Mutating a Minibinder Against a HEAT Repeat Protein

The starting design was a 73-residue minibinder that laid two helices against a HEAT repeat-containing protein from Rhodospirillales. All structures were computed, and each mutation's effect was inferred from prediction rather than measured.

Target: MNRADIAAALAAFDGKHKDVLESLAARLTPDARLVRQLCDLSGQEDGKLSAAATWLLKRFQEDGLTFSEKQSEALLDLLDHAAHGEAHWETRLHLLQMLPGLTLPESRKAALLRLFKSQGYLGDPNRFVRAWSYNALAALAARFTELRGEVARLLEAGQGDEAAAVRARLRNIVKQAPWARGG

Starting design: QRRRRRRRRSRREFEEFLKAEQEELRRLRRRLQNASGDEAEEILRRLLSNLPNFIELLEYFQYYYGFFFFFFV

Here is the predicted structure of the unmutated complex.
Amino acid sequence: MNRADIAAALAAFDGKHKDVLESLAARLTPDARLVRQLCDLSGQEDGKLSAAATWLLKRFQEDGLTFSEKQSEALLDLLDHAAHGEAHWETRLHLLQMLPGLTLPESRKAALLRLFKSQGYLGDPNRFVRAWSYNALAALAARFTELRGEVARLLEAGQGDEAAAVRARLRNIVKQAPWARGG
Amino acid sequence: QRRRRRRRRSRREFEEFLKAEQEELRRLRRRLQNASGDEAEEILRRLLSNLPNFIELLEYFQYYYGFFFFFFV
Repeated sequence: MNRADIAAALAAFDGKHKDVLESLAARLTPDARLVRQLCDLSGQEDGKLSAAATWLLKRFQEDGLTFSEKQSEALLDLLDHAAHGEAHWETRLHLLQMLPGLTLPESRKAALLRLFKSQGYLGDPNRFVRAWSYNALAALAARFTELRGEVARLLEAGQGDEAAAVRARLRNIVKQAPWARGG
Repeated sequence: QRRRRRRRRSRREFEEFLKAEQEELRRLRRRLQNASGDEAEEILRRLLSNLPNFIELLEYFQYYYGFFFFFFV
């Protein structure tokens, strides 16, 4: 299927029957061409289309797809681009959910930390996005151990989040990351 | 079996998140039933702040996972 066929299939998703997306995932083979096409769709201004495309990418990752370094770089570029306020919050959420399984190159360390600290993810108005931003930040510190002190402080500050569910998510994160416990 | 367990992890994490939001709404509702004056007004303010976010999360869950997580407030 080409990009237009994929876009048309995603546009037919009505938001009430997940089996449309599940059926599409079953028809598609997640090779490099498809991943590139879904990344292209994920960067478009149509928020419903980009959210569905990132959901499919996330679903393939959950099903066992390991993104290459090149594919990981493309997804990190999308995450950075989505931070500038035009992306649908669901697109931001799906990219954050994929991040722990990406190849995180050393050259991206400082920019990724800055992205979370300064670029709106930890301050996102959507509590799902905030919760998974903390989840992704913990993954960054798992990859780059020199960041653990600063990330632990950020996770601790997050315990003051207004949303009970964000605070609950943070407790789960700290439970699974011994280095994040205060002490 | 391992693939099925992986596919259910993100659904379970969403369900846990949604349950935490639902329980907060339930706690606020229970407190409101016996509250008056300034306390009742503060609880209402919190409900008005939390309810739209919870509805958005339910709509997300329906959109990507099919059926409603039952909402009881």

On the binder's first helix, Phe17 nestled among target Phe128, Ala131 and Trp132, while Glu13 and Glu21 formed salt bridges with target Arg169 and Arg127. On the second, Tyr60 and Tyr64 lay against target Glu90 and His94. Each mutant was compared with the parent sequence, the best design up to that point.

The first mutant changed binder Glu13, the partner of target Arg169, to Ile. This was expected to enhance affinity greatly, and it became the parent sequence. Ile13 still touched Arg169 and also reached target Trp132, while binder Glu16 gained contacts with target Ala168 and Arg169. Covering the tryptophan ring with a compact hydrophobic group probably outweighed the lost salt bridge.

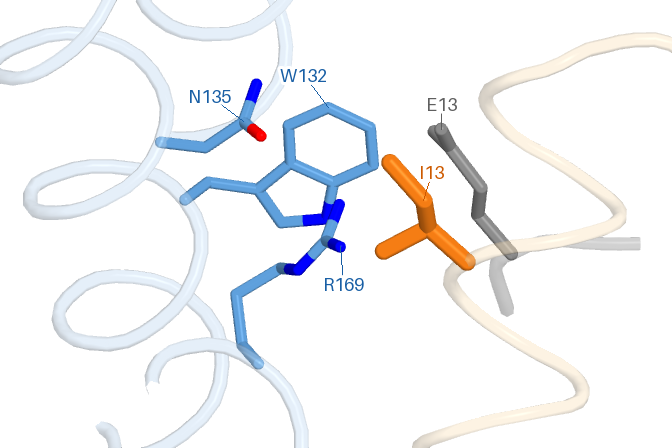
Glu13 to Ile near target Trp132, Asn135 and Arg169, with the old side chain gray, the new one orange and target residues blue. These views use one predicted model apiece and draw its polar contacts as dashes; only those that persist from model to model count as bonds in the text.

Binder Ile13, lying against target Trp132 and Arg169, was then changed to Phe. Predicted binding diminished, so Ile stayed. The ring added target Asn135, but binder Phe14 lost target Leu93 and Trp132, suggesting that the extra bulk displaced neighboring packing.

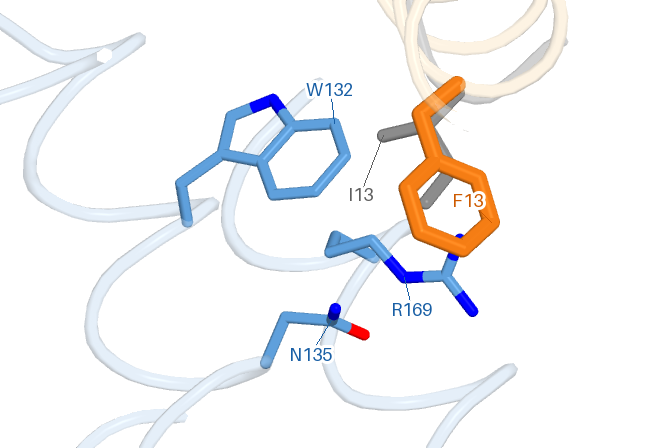
Ile13 to Phe near target Trp132, Asn135 and Arg169.

Binder Glu56, hydrogen-bonded to target Trp89 and Asn126, was mutated to Gln. The change was predicted to boost binding and entered the parent sequence. Gln56 still rested on Trp89 but hydrogen-bonded only to Asn126. A neutral amide may be cheaper to bury there than a carboxylate.

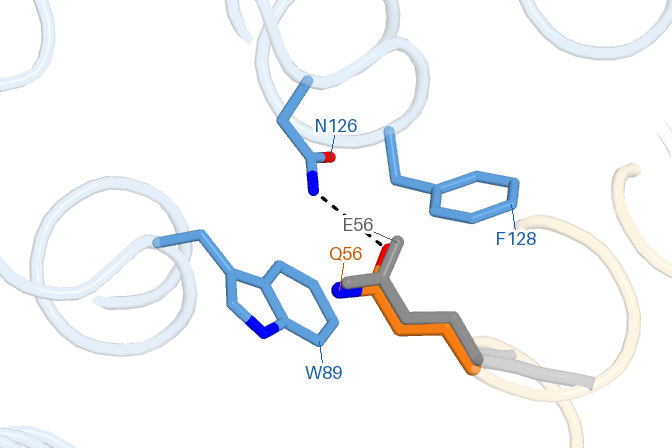
Glu56 to Gln near target Trp89, Asn126 and Phe128.

The next mutant combined Ser10 to Arg, Asn50 to Thr, Asn53 to Ala and Tyr63 to Arg. On the target, Ser10 had touched Glu62 and Trp132, both asparagines Arg127, and Tyr63 Phe13 and Gly15. Expected affinity rose, and all four were carried forward. Arg10 and Arg63 formed salt bridges with target Glu62 and Glu90, respectively, while Ala53 reached target Phe128 and Thr50 only grazed Arg127. Charge pairing plausibly helped, although no mutation could be credited individually.

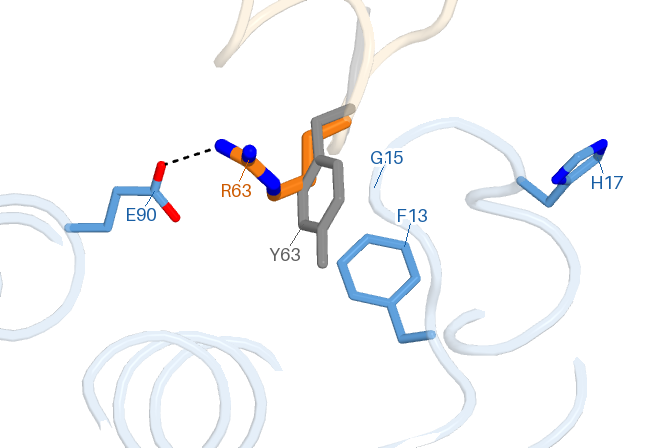
Tyr63 to Arg near target Phe13, Gly15, His17 and Glu90.

Arg7 to Glu, Phe14 to His, Glu16 to Ala and Tyr64 to Phe came together. On the target, Arg7 had paired with Asp63, Phe14 had touched Leu93 and Trp132, Glu16 had paired with Arg169, and Tyr64 had hydrogen-bonded to Glu90. This set was predicted to diminish binding sharply and was discarded. The mutant could not be placed reliably on the target, so the cause remained uncertain.

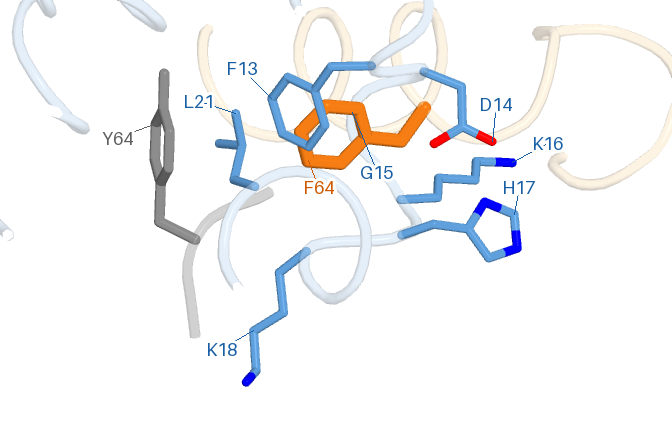
Tyr64 to Phe, overlaid on the parent's pose, near target Phe13, Lys18 and Leu21.

Another mutant carried Arg7 to Val, Phe14 to Leu, Phe17 to Tyr and Glu42 to Phe. These positions had faced target Asp63, Trp132, Phe128 and Glu162, respectively. Predicted affinity hardly moved, and the parent sequence stood. Val7 lost the salt bridge, Leu14 kept Trp132, Tyr17 added a hydrogen bond to the Trp132 backbone, and Phe42 made no lasting contact. Gains and losses may have cancelled.

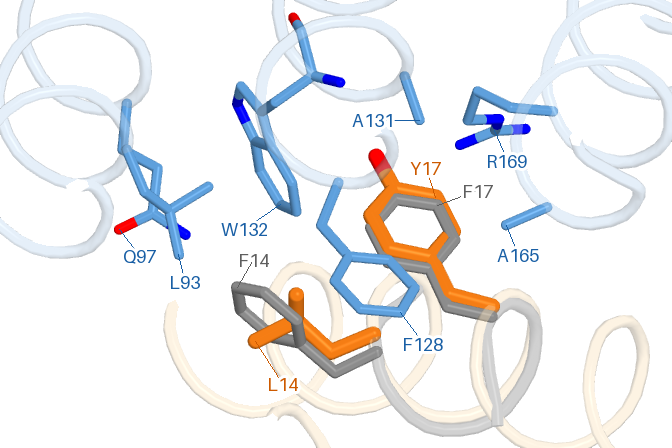
Phe17 to Tyr and Phe14 to Leu near target Leu93, Phe128 and Trp132.

Binder Ile13, in contact with target Trp132 and Arg169, was replaced with Pro. This was expected to reduce affinity severely and was rejected. Pro13 kept only Trp132, and binder Arg3 lost target Glu62 and Asp63. Proline lacks a backbone amide hydrogen and probably distorted the helix.

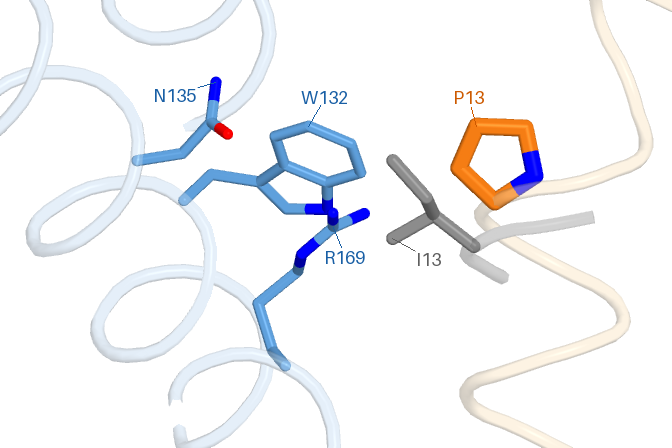
Ile13 to Pro near target Trp132, Asn135 and Arg169.

Binder Phe17, surrounded by target Phe128, Ala131, Trp132, Ala165 and Arg169, was changed to Leu. Binding was predicted to stay about the same, and Phe was retained. Leu17 lost Trp132 and Arg169 but kept the others, so a smaller hydrophobic group apparently sufficed.

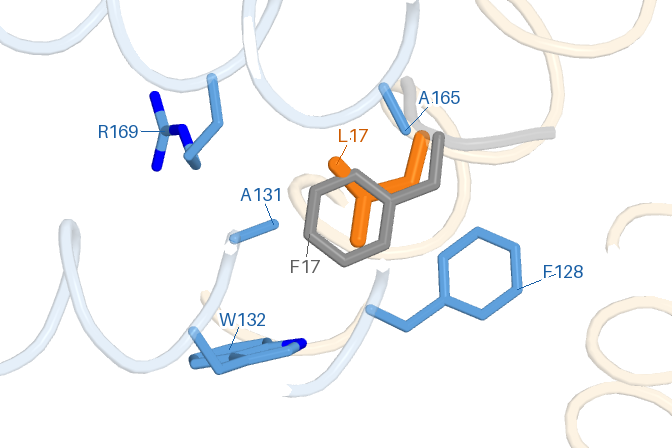
Phe17 to Leu near target Phe128, Ala131, Trp132, Ala165 and Arg169.

The second helix then received Arg46 to Lys, Tyr60 to His, Gln62 to Leu and Tyr64 to Asn. On the target, Arg46 had been near Arg167, Gln62 had touched Lys16, and the tyrosines had hydrogen-bonded to His94 and Glu90. Expected affinity was essentially unchanged, and none was adopted. Lys46 and Leu62 made little contact, but His60 hydrogen-bonded to target Glu90 and Asn64 to target Trp55 and Lys58, perhaps offsetting lost packing.

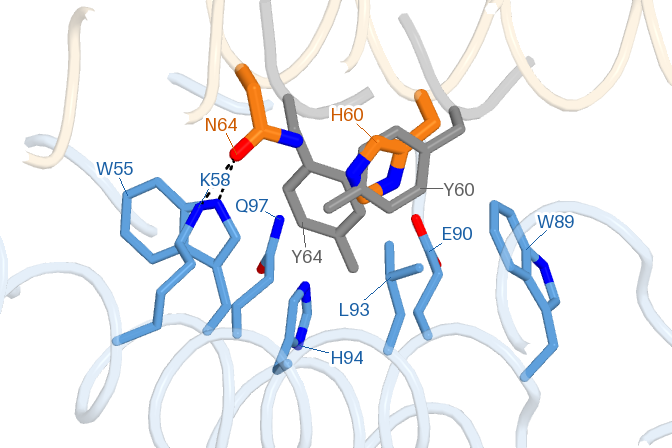
Tyr64 to Asn and Tyr60 to His near target Trp55, Lys58, Glu90 and His94.

Tyr64 to Asn was also made alone, removing a ring that touched target Phe13, Leu21, Trp55, Glu90 and His94. Predicted binding held level, leaving the parent sequence in place. Asn64 touched only Trp55, forming a hydrogen bond. The tyrosine's broad contact seemingly offered little net advantage.

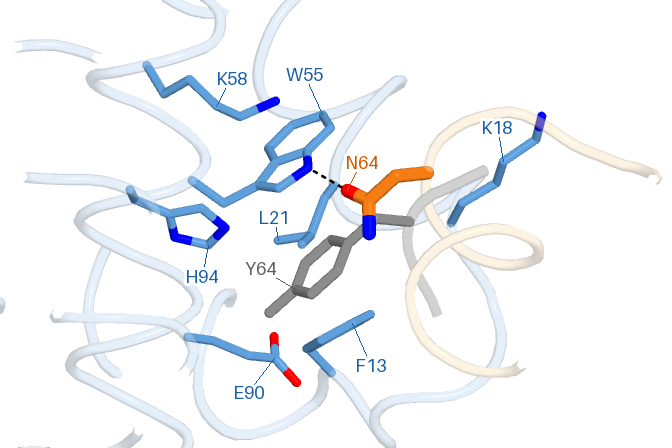
Tyr64 to Asn near target Leu21, Trp55, Glu90 and His94.

Binder Glu24, resting on target Ala164, was mutated to Leu. Affinity was expected to fall, so Glu remained. Leu24 touched the same alanine, and the local contacts did not explain the decline. A longer-range attraction to target Arg167 may have been lost.

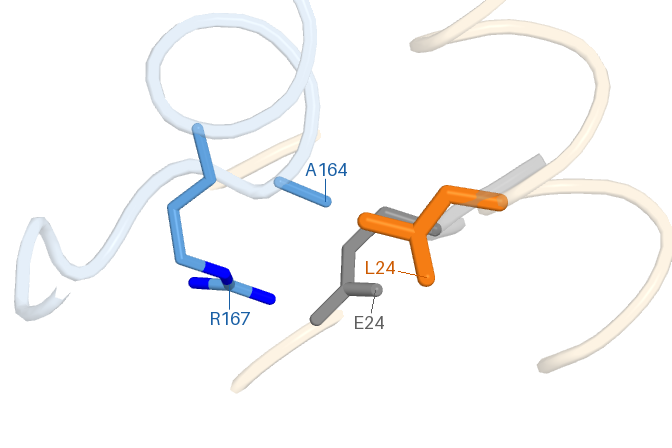
Glu24 to Leu near target Ala164 and Arg167.

Binder Arg4, which had no persistent target contact, was changed to Thr. No appreciable effect on binding was predicted, and the mutation was not kept. Thr4 likewise stayed clear of the target.

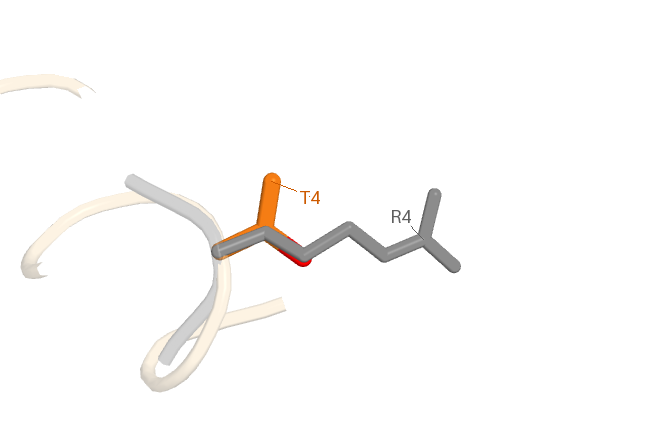
Arg4 to Thr, with no target residue close enough to draw.

Phe14 to Leu, Glu42 to Trp, Arg63 to Asn and Tyr64 to Ile were combined. On the target, Phe14 had touched Leu93 and Trp132, Glu42 had been near Glu162, and the other two had bonded to Glu90. Expected affinity matched that of the parent sequence, which was retained. Leu14 kept Trp132, Trp42 made no stable contact, Asn63 hydrogen-bonded to the backbone of target Gly15, and Ile64 touched target Trp55. The bonds to Glu90 appeared dispensable in this combination.

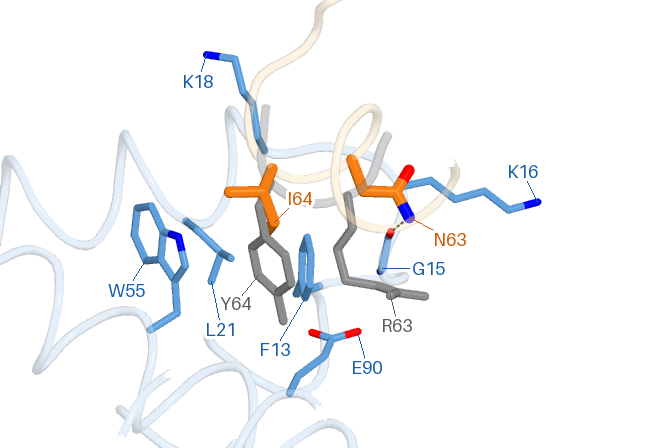
Tyr64 to Ile and Arg63 to Asn near target Gly15, Lys16, Trp55 and Glu90.

A further mutant joined Arg3 to Thr, Ile13 to Trp, Glu16 to Asn and Ser49 to Tyr. On the target, Arg3 had touched Glu62 and Asp63, Ile13 Trp132 and Arg169, Glu16 Arg169 and Asn172, and Ser49 Arg127. Predicted binding dropped steeply, and the set was abandoned. Trp13 spread onto target Phe128 and Ala131, binder Phe14 and Phe17 both lost Trp132, and Asn16 made no lasting contact. Crowding, reminiscent of Phe at position 13, and the lost Glu16 bonds were both plausible causes.

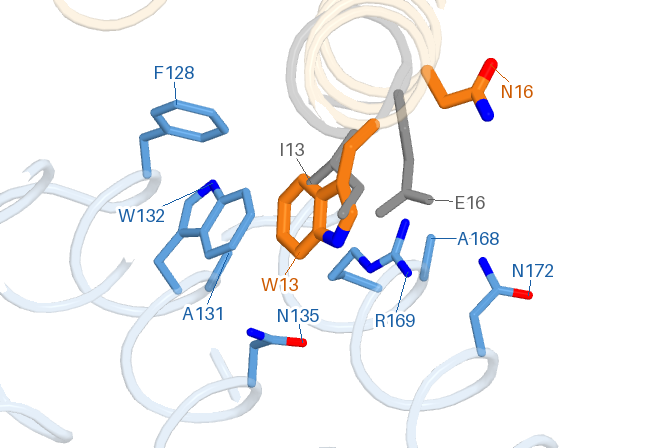
Ile13 to Trp and Glu16 to Asn near target Phe128, Trp132, Arg169 and Asn172.

Arg7 to Ile, Phe14 to Val, Glu16 to Tyr and Leu57 to Ile were made together. The original residues had contacted target Asp63, Trp132, Arg169 and Phe128, respectively. This mutant was expected to reduce affinity greatly and was set aside. Ile57 kept Phe128, but Ile7 lost the salt bridge, Val14 shifted from Trp132 to Phe128, and Tyr16 made no sustained contact. Weakened anchoring of the first helix was a likely explanation.

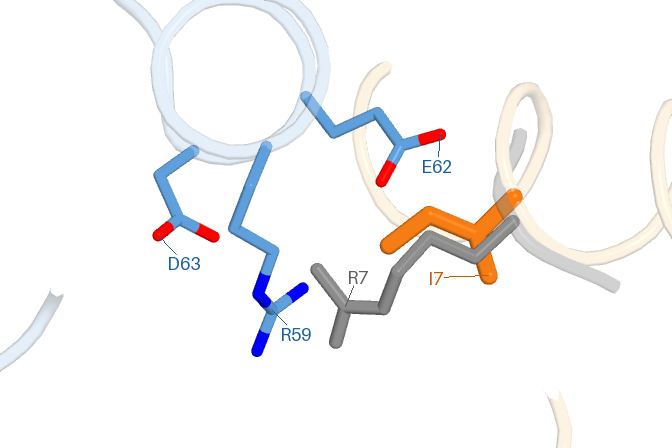
Arg7 to Ile near target Arg59, Glu62 and Asp63.

The best design overall carried Ser10 to Arg, Glu13 to Ile, Asn50 to Thr, Asn53 to Ala, Glu56 to Gln and Tyr63 to Arg. It was predicted to bind far better than the starting design, with a confidently modelled interface.

Final design: QRRRRRRRRRRRIFEEFLKAEQEELRRLRRRLQNASGDEAEEILRRLLSTLPAFIQLLEYFQRYYGFFFFFFV

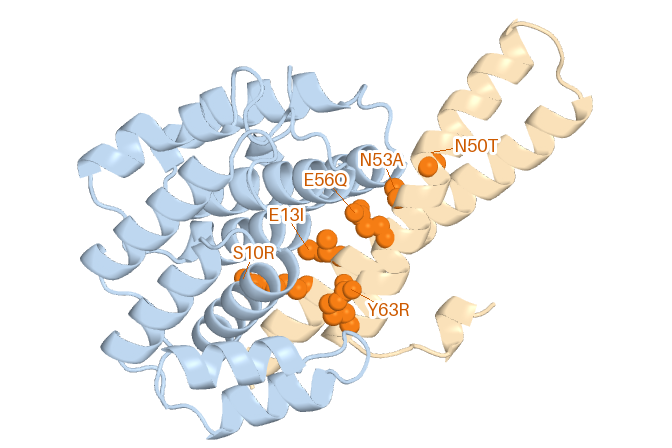
The final complex, with the target pale blue, the binder pale orange and the mutated side chains as orange spheres.

The predictions favored a hydrophobic core of binder positions 13, 14, 17 and 57 over target Phe128 and Trp132. Position 13 preferred compact Ile to Glu, Phe or Pro, whereas position 17 accepted Leu and, alongside other mutations, so did position 14. Around this core, they favored neutral Gln56 beside target Trp89, Glu24 beside target Ala164, and a set of mutations that included arginines facing target Glu62 and Glu90. Binder Glu21, paired with target Arg127, went untested, while position 64 tolerated a small polar residue. The predictions argued against bulky rings or proline at position 13, and probably against removing Glu16 from target Arg169: every mutant lacking it fared far worse, although it was never changed alone.